How can one small protein match a surface that mixes positively charged arginines and lysines, nonpolar side chains and exposed loop backbone? That is the chemical problem posed by this site on a Bet v I/Major latex protein domain-containing protein from rosids. All structures and binding effects described here are predicted by computation, not measured in a laboratory.

Target sequence: MHGQISQDVVVEVPAAEVWDVFRGLELGNIINKLLQDVMGTVEVVQGDGGPGTILKVTFPPGTPGVGYMKEIFTKVDDEIRLKETEMIEGGYKAIGFDLYRSSFQIIEKDGESCIVRTTVEYEIDDKLQRRASKLTTKTMEMLAEVAGKYIKENRCPTK

Starting minibinder, 77 residues: MEPEEDAEIVEEIIRQFRRWKASGDPENRREGNLLVFDEDDEGEYIFEYVAPSTGLTFLVIILVDEDDELTIFLFPN

Co-folded model of the target and the binder:
Amino acid sequence: MHGQISQDVVVEVPAAEVWDVFRGLELGNIINKLLQDVMGTVEVVQGDGGPGTILKVTFPPGTPGVGYMKEIFTKVDDEIRLKETEMIEGGYKAIGFDLYRSSFQIIEKDGESCIVRTTVEYEIDDKLQRRASKLTTKTMEMLAEVAGKYIKENRCPTK
Amino acid sequence: MEPEEDAEIVEEIIRQFRRWKASGDPENRREGNLLVFDEDDEGEYIFEYVAPSTGLTFLVIILVDEDDELTIFLFPN
């Protein structure tokens, strides 16, 4: 079974500022600073934030199951402001997902806001398809909202 | 969050699941913070858990074997 889910989140920050955070390693720094108790701790295994970068996310202590995941950056496209990552180890891979690919696309809305399009694409054996039936992008949506608030709070005062 | 609080969340999920399963009511789709999404005849149970402190939702998969032993997976959703 192959599937895809997507949601749009309005973020009250210009698209360029949001993209500067999402395109590299700063998003992981935001997770470590503000979202460790929900998402876990992000470590760079390899890379500098471009395609081929591998992150390890260790889930919060006491999380049942494998307790971590690894993902690789497969696309960082500055022209369309698209970041794509693919889970390669742990996480949903440990429960039978053959593909779990996430993306954020930052879409211009107006001069002071943007749309963050969150997408998850997945493949799983038909016998296990109930495991995918209620997947959402809610955690990615929350991350986009938290990142937006963080950018506003840390904006240069000369604006 | 304290490490003891994380362990308490997992223990809470197990208690709520066991109460739900013991009720035996197929129309019951909720027990405490667990919402029943799906179940099968082979001992796989899929829930949403809503963390009371944050309101955040988690996908919970519980596998029950023939000896009534639980394997639990928890994912931010």

Each mutant is made from the best design so far, called the template, and compared with it. Edited residues always belong to the binder.

Problem: Describe the change in predicted affinity resulting from Asn77 to Ile.

Solution: Predicted affinity falls. Asn77, in the binder's terminal loop, hydrogen bonds to the backbone of target Lys134 and Thr136. Isoleucine cannot be placed reliably, perhaps because its side chain cannot form those bonds.

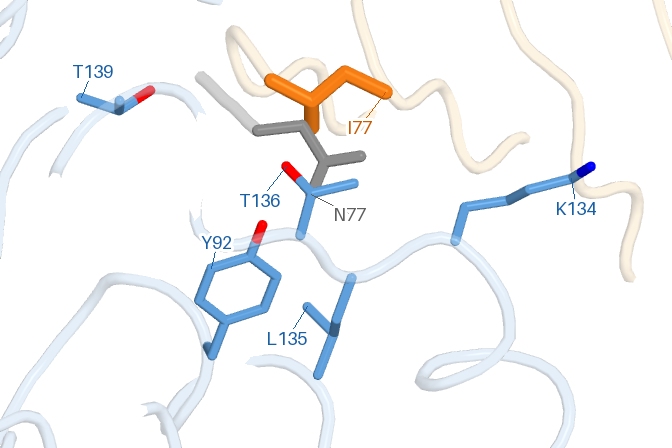
Asn77 to Ile near target Lys134 and Thr136, with the old side chain gray, the new one orange and target residues blue. Throughout, dashed lines are the polar contacts of just the one model drawn; the text follows the consensus of the predictions, so the two can differ.

Problem: Suppose Asn77 to Lys were present. Would the model predict a poorer binder?

Solution: Yes, a poorer one is predicted. Lysine's placement is also uncertain. Polarity alone seems insufficient here: a long, charged side chain is a poor stand-in for a compact amide that both donates and accepts hydrogen bonds.

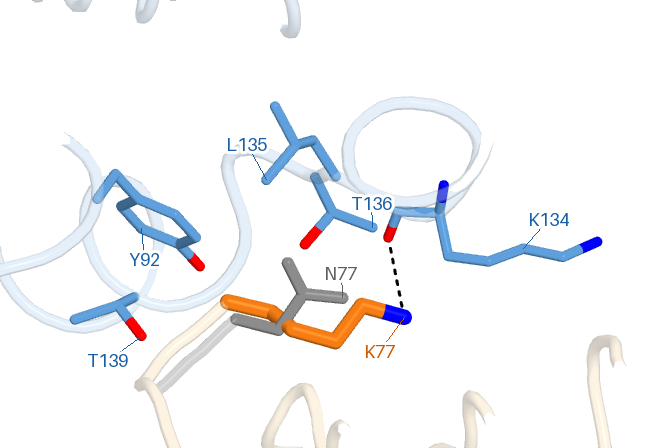
Asn77 to Lys near target Lys134, Leu135 and Thr136.

Problem: Where does the Pro76 to Leu mutant stand relative to the template in predicted binding?

Solution: Ahead, and it becomes the template. Pro76, in the fourth strand, rests against target Thr139. Leucine keeps that contact, reaches target Val38 and adds a backbone hydrogen bond to Thr139. Its greater reach and freer backbone probably help, although binder Ile72 loses its backbone bond to target Gly65.

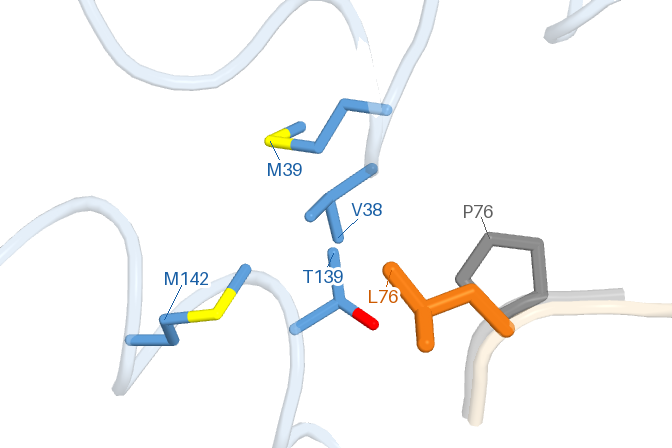
Pro76 to Leu near target Val38, Thr139 and Met142.

Problem: Describe how predicted affinity responds to Ile61 to Trp.

Solution: It falls. Both side chains lie against target Arg131 from the third strand, but in the mutant binder Glu44 stops packing against that arginine. The bulky ring may crowd the pair.

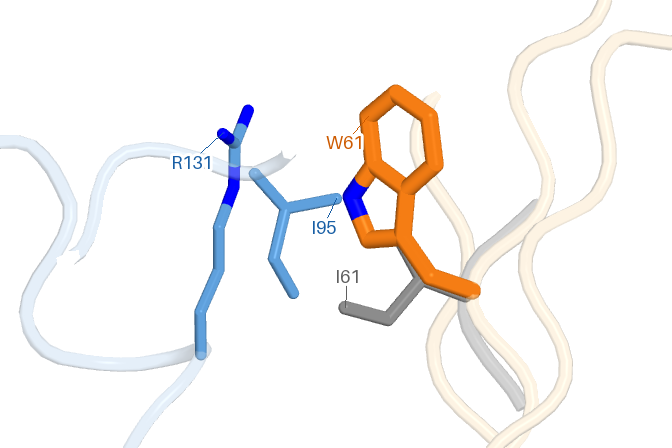
Ile61 to Trp near target Ile95 and Arg131.

Problem: Suppose the template carried Glu44 to Arg. Would weaker binding be expected?

Solution: Yes, far weaker binding is expected. Glu44, in the second strand, forms a salt bridge with target Arg131. The new arginine has no dependable modelled position, but repulsion between like charges is a likely cause.

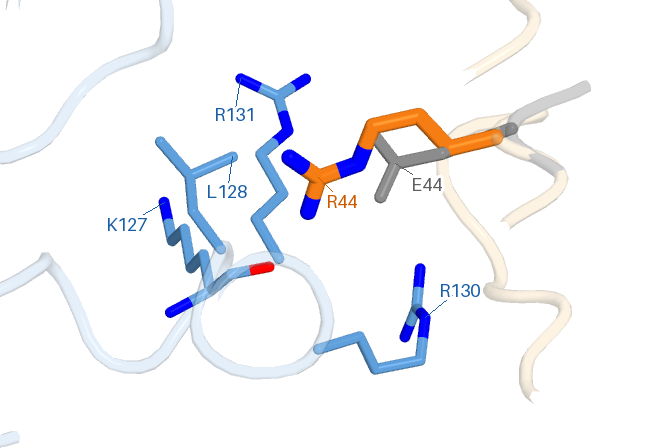
Glu44 to Arg, laid onto the template's pose, near target Arg130 and Arg131.

Problem: Where does a mutant with Glu44 to His and Ile72 to Tyr stand in predicted binding?

Solution: Behind the template. His44 only grazes target Arg131, so that salt bridge goes, as does the one from binder Asp40 to target Arg130. In the fourth strand, Tyr72 keeps the contact with target Pro64 and regains the backbone bond to Gly65. The lost charge pairs are plausible causes, but the edits cannot be judged separately.

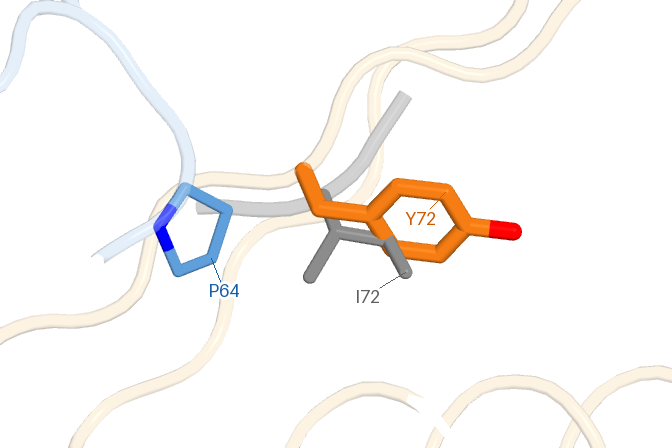
Ile72 to Tyr beside target Pro64.

Problem: Describe the effect of Asn77 to Gln on predicted affinity.

Solution: It holds steady, and the template keeps asparagine. Glutamine's side chain still bonds to the backbone of target Lys134, though no longer to that of Thr136. Set beside isoleucine and lysine, this suggests that the amide matters more than its exact reach.

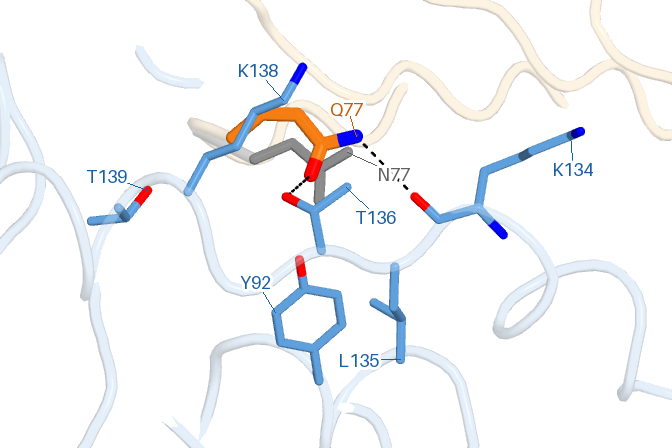
Asn77 to Gln near target Lys134, Thr136 and Thr139.

Problem: Suppose Phe75 to Asp were present. Would the modelled binder be poorer?

Solution: Yes, it is modelled as poorer. From the fourth strand, Phe75 covers target Gly91, Tyr92 and Ile95, whereas aspartate reaches only Tyr92. A small charged group probably suits this nonpolar patch badly, and a new salt bridge from binder Glu48 to target Lys138 does not compensate.

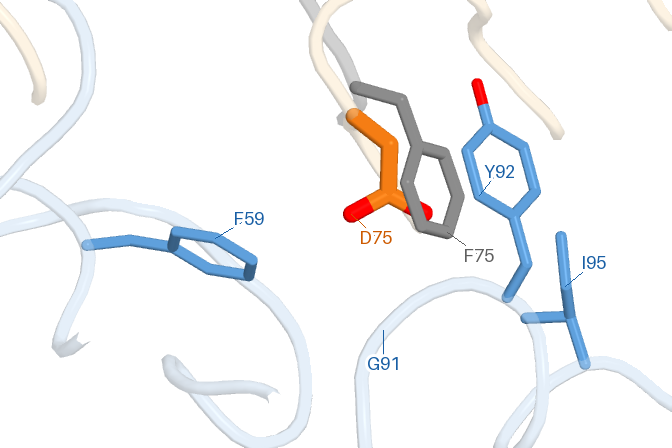
Phe75 to Asp near target Gly91, Tyr92 and Ile95.

Problem: Would you tell me where Leu56 to Phe stands in predicted binding?

Solution: Level with the template, so it is not kept. Leu56, in the third strand, touches target Val38. Phenylalanine also reaches target Met142, but the extra nonpolar contact brings no clear benefit.

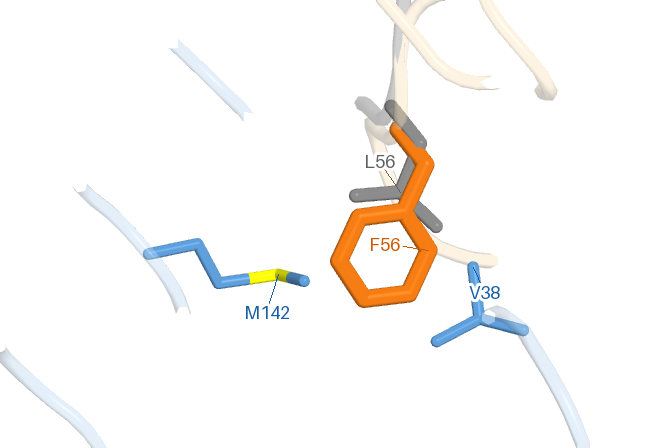
Leu56 to Phe near target Val38 and Met142.

Problem: Describe what Phe58 to Tyr does to predicted affinity.

Solution: Predicted affinity rises, and the edit joins the template. Neither ring at this third-strand position makes lasting contact with the target. Elsewhere, binder Asp6 gains contact with target Pro60 while binder Phe73 loses target Gly65. These shifts do not explain the gain.

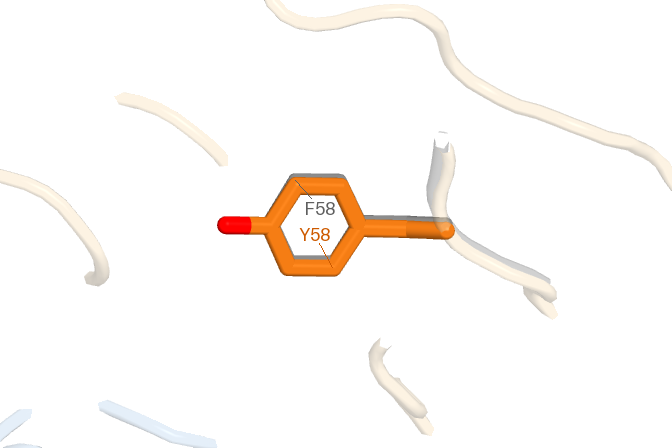
Phe58 to Tyr, with no target residue close enough to draw.

Problem: Suppose Glu44 to Ile were introduced. Would predicted binding be poorer?

Solution: Yes, far poorer. Isoleucine scarcely meets target Arg131 and offers it neither a charge nor a hydrogen bond. Leaving that arginine without its polar partner apparently outweighs the backbone bonds gained elsewhere.

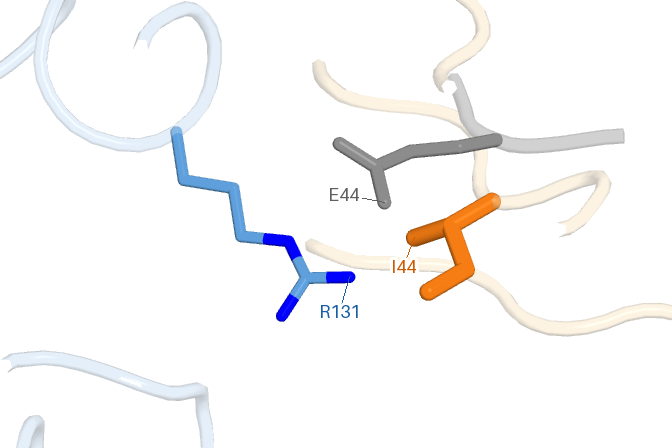
Glu44 to Ile beside target Arg131.

Problem: Where does the Ile46 to Gln mutant rank in predicted binding?

Solution: Level with the template, which stays unchanged. Ile46, in the second strand, leans on target Arg130, and glutamine leans on neighboring Arg131 instead. One contact seems to substitute for the other.

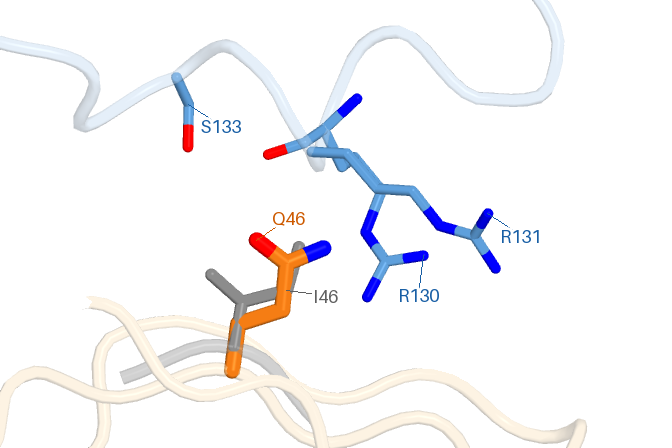
Ile46 to Gln near target Arg130, Arg131 and Ser133.

Problem: Describe the change in predicted affinity resulting from Asp6 to Ile.

Solution: It rises, and the edit is carried forward. Asp6, in the first helix, touches target Pro60, Gly62 and Thr63 and hydrogen bonds to the last. Isoleucine gives up that bond but stays against Pro60 and Gly62, while binder Ile72 and Phe73 regain their contacts with target Gly65. A nonpolar side chain may better suit this loop rich in proline and glycine.

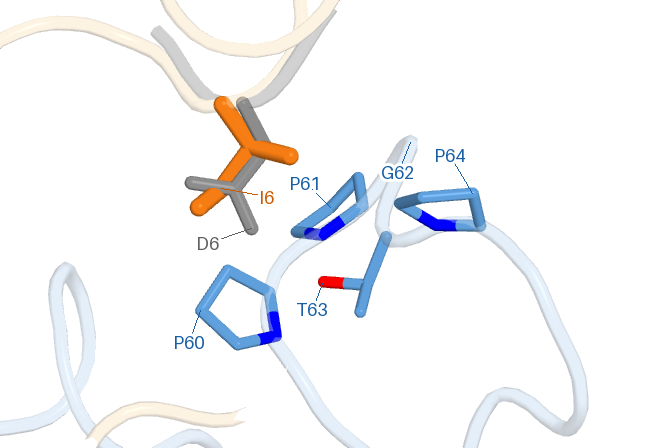
Asp6 to Ile near target Pro60, Gly62 and Thr63.

Problem: Suppose Phe37 to Ala and Phe47 to Ile were both present. Would a poorer binder be predicted?

Solution: No, a better one, and both edits enter the template. In the first strand, Ala37 touches target Lys134 as phenylalanine does. Position 47, in the second strand, has no persistent target contact with either side chain. The contacts leave the gain unexplained, and neither edit can be credited alone.

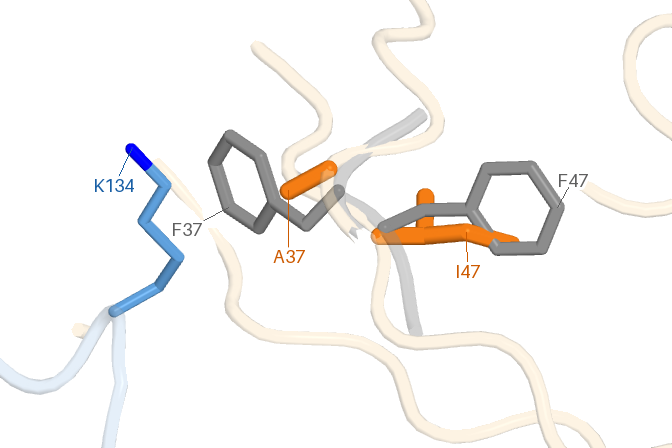
Phe37 to Ala and Phe47 to Ile, shown with target Lys134.

Problem: Where does a mutant with Leu56 to Lys and Leu59 to Trp stand in predicted binding?

Solution: Far behind the template. Lys56 still meets target Val38 but brings a charge to a nonpolar contact. Leu59, also in the third strand, only brushes the target, whereas tryptophan presses on target Arg131 and Lys134, and the hydrogen bonds of binder Asn77 rearrange. Charge, bulk or both could be responsible.

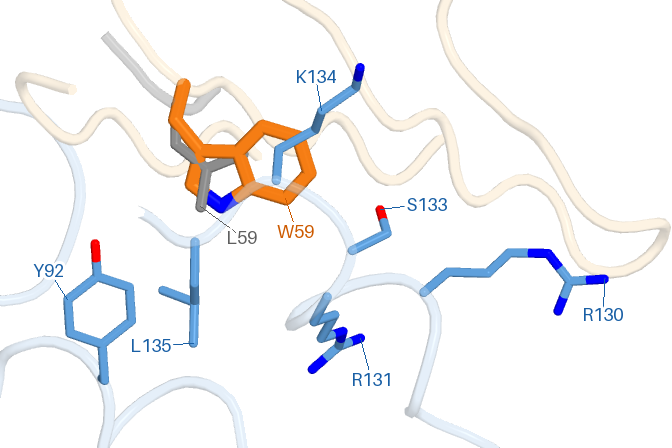
Leu59 to Trp near target Tyr92, Arg131 and Lys134.

Problem: Describe how predicted affinity responds to Ala37 to Leu together with Leu59 to Arg.

Solution: It falls. Leu37 keeps the contact with target Lys134. Arg59 bonds to the backbone of target Arg131 and Ser133, but the side chain of binder Asn77 loses its bonds to the backbone of target Lys134 and Thr136. The new bonds may come at the cost of better ones, though neither edit is tested alone.

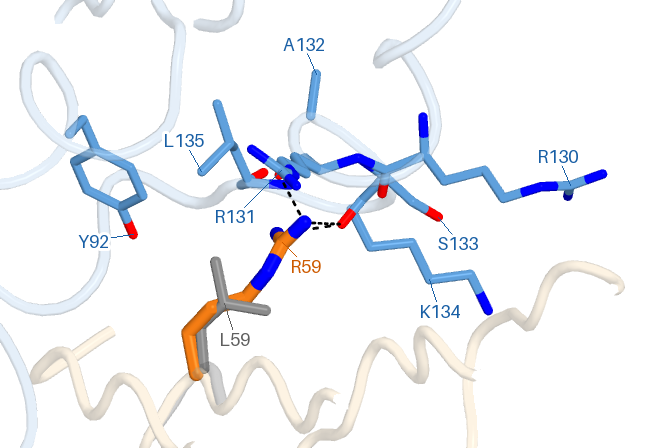
Leu59 to Arg near target Arg131, Ser133 and Leu135.

Problem: Suppose the template carried Asp38 to Arg and Glu48 to Gln. Would computed binding be weaker?

Solution: Yes, much weaker. Asp38, in the first strand, forms a salt bridge with target Arg130, and Glu48, in the second, lies against target Lys134. Neither replacement stays in contact with the target. Reversing one negative charge and removing another probably spoils the match to this positive stretch, with each edit's share unknown.

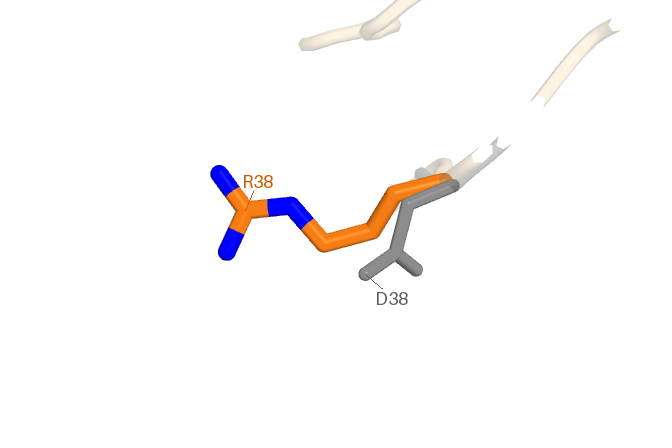
Asp38 to Arg, with the old binder laid onto the new pose and no target residue close enough to draw.

Problem: Would you tell me where Glu5 to Thr combined with Phe73 to Tyr stands in predicted binding?

Solution: Level with the template, and neither edit is kept. Position 5, in a loop, makes no regular target contact before or after. In the fourth strand, Tyr73 meets target Gly65 and Ile95 as phenylalanine does, so the added hydroxyl appears tolerated.

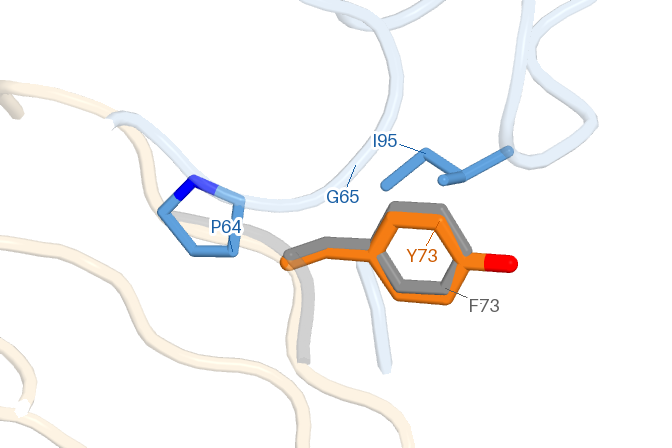
Phe73 to Tyr near target Pro64, Gly65 and Ile95.

Problem: Describe the effect of Glu44 to Gln on predicted affinity.

Solution: It holds steady, and glutamate stays. Glutamine replaces the salt bridge to target Arg131 with a hydrogen bond. Taken with the arginine, isoleucine and histidine mutants, this suggests that the position needs a well-placed hydrogen bond acceptor, which need not be charged.

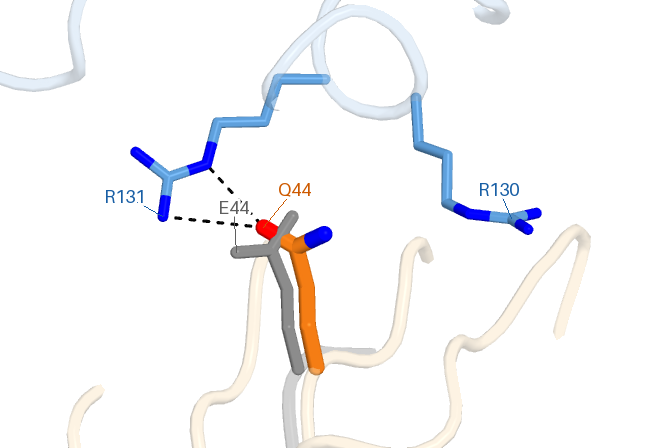
Glu44 to Gln near target Arg130 and Arg131.

The best design overall carries Asp6 to Ile, Phe37 to Ala, Phe47 to Ile, Phe58 to Tyr and Pro76 to Leu. It is predicted to bind far better than the starting design, and its interface is modelled with confidence.

Final sequence: MEPEEIAEIVEEIIRQFRRWKASGDPENRREGNLLVADEDDEGEYIIEYVAPSTGLTYLVIILVDEDDELTIFLFLN

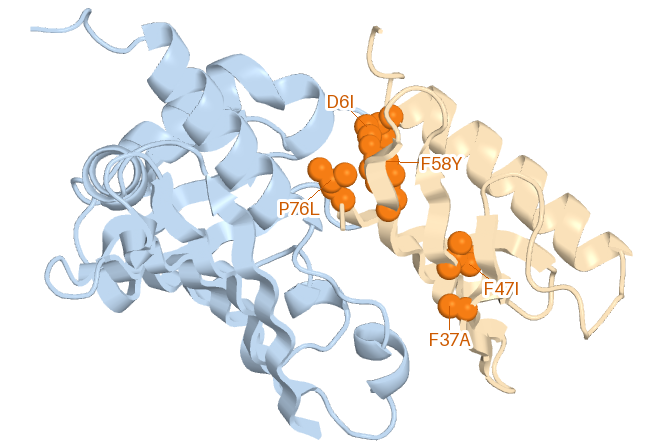
The whole final complex, with the target pale blue, the binder pale orange and side chains that differ from the start as orange spheres.

For this target, the predictions favor polar partners for its arginines: binder Asp38 facing target Arg130, and glutamate or glutamine at binder position 44 facing target Arg131. They also favor an amide at binder position 77 to hydrogen bond with the target backbone around Lys134.

Elsewhere they favor nonpolar contact, with binder Ile6 against target Pro60 and Gly62, binder Phe75 over target Tyr92 and Ile95, and binder Leu76 against target Val38 and Thr139. In the binder, Tyr58 and the pairing of Ala37 with Ile47 are preferred for reasons the contacts do not reveal, while positions 46, 56 and 73 allow some variation.

The predictions argue against arginine or isoleucine at binder position 44, isoleucine or lysine at 77, aspartate at 75 and tryptophan at 61. On the weaker evidence of paired edits, they also discourage large side chains at 59 and positive charges at 38 or 56.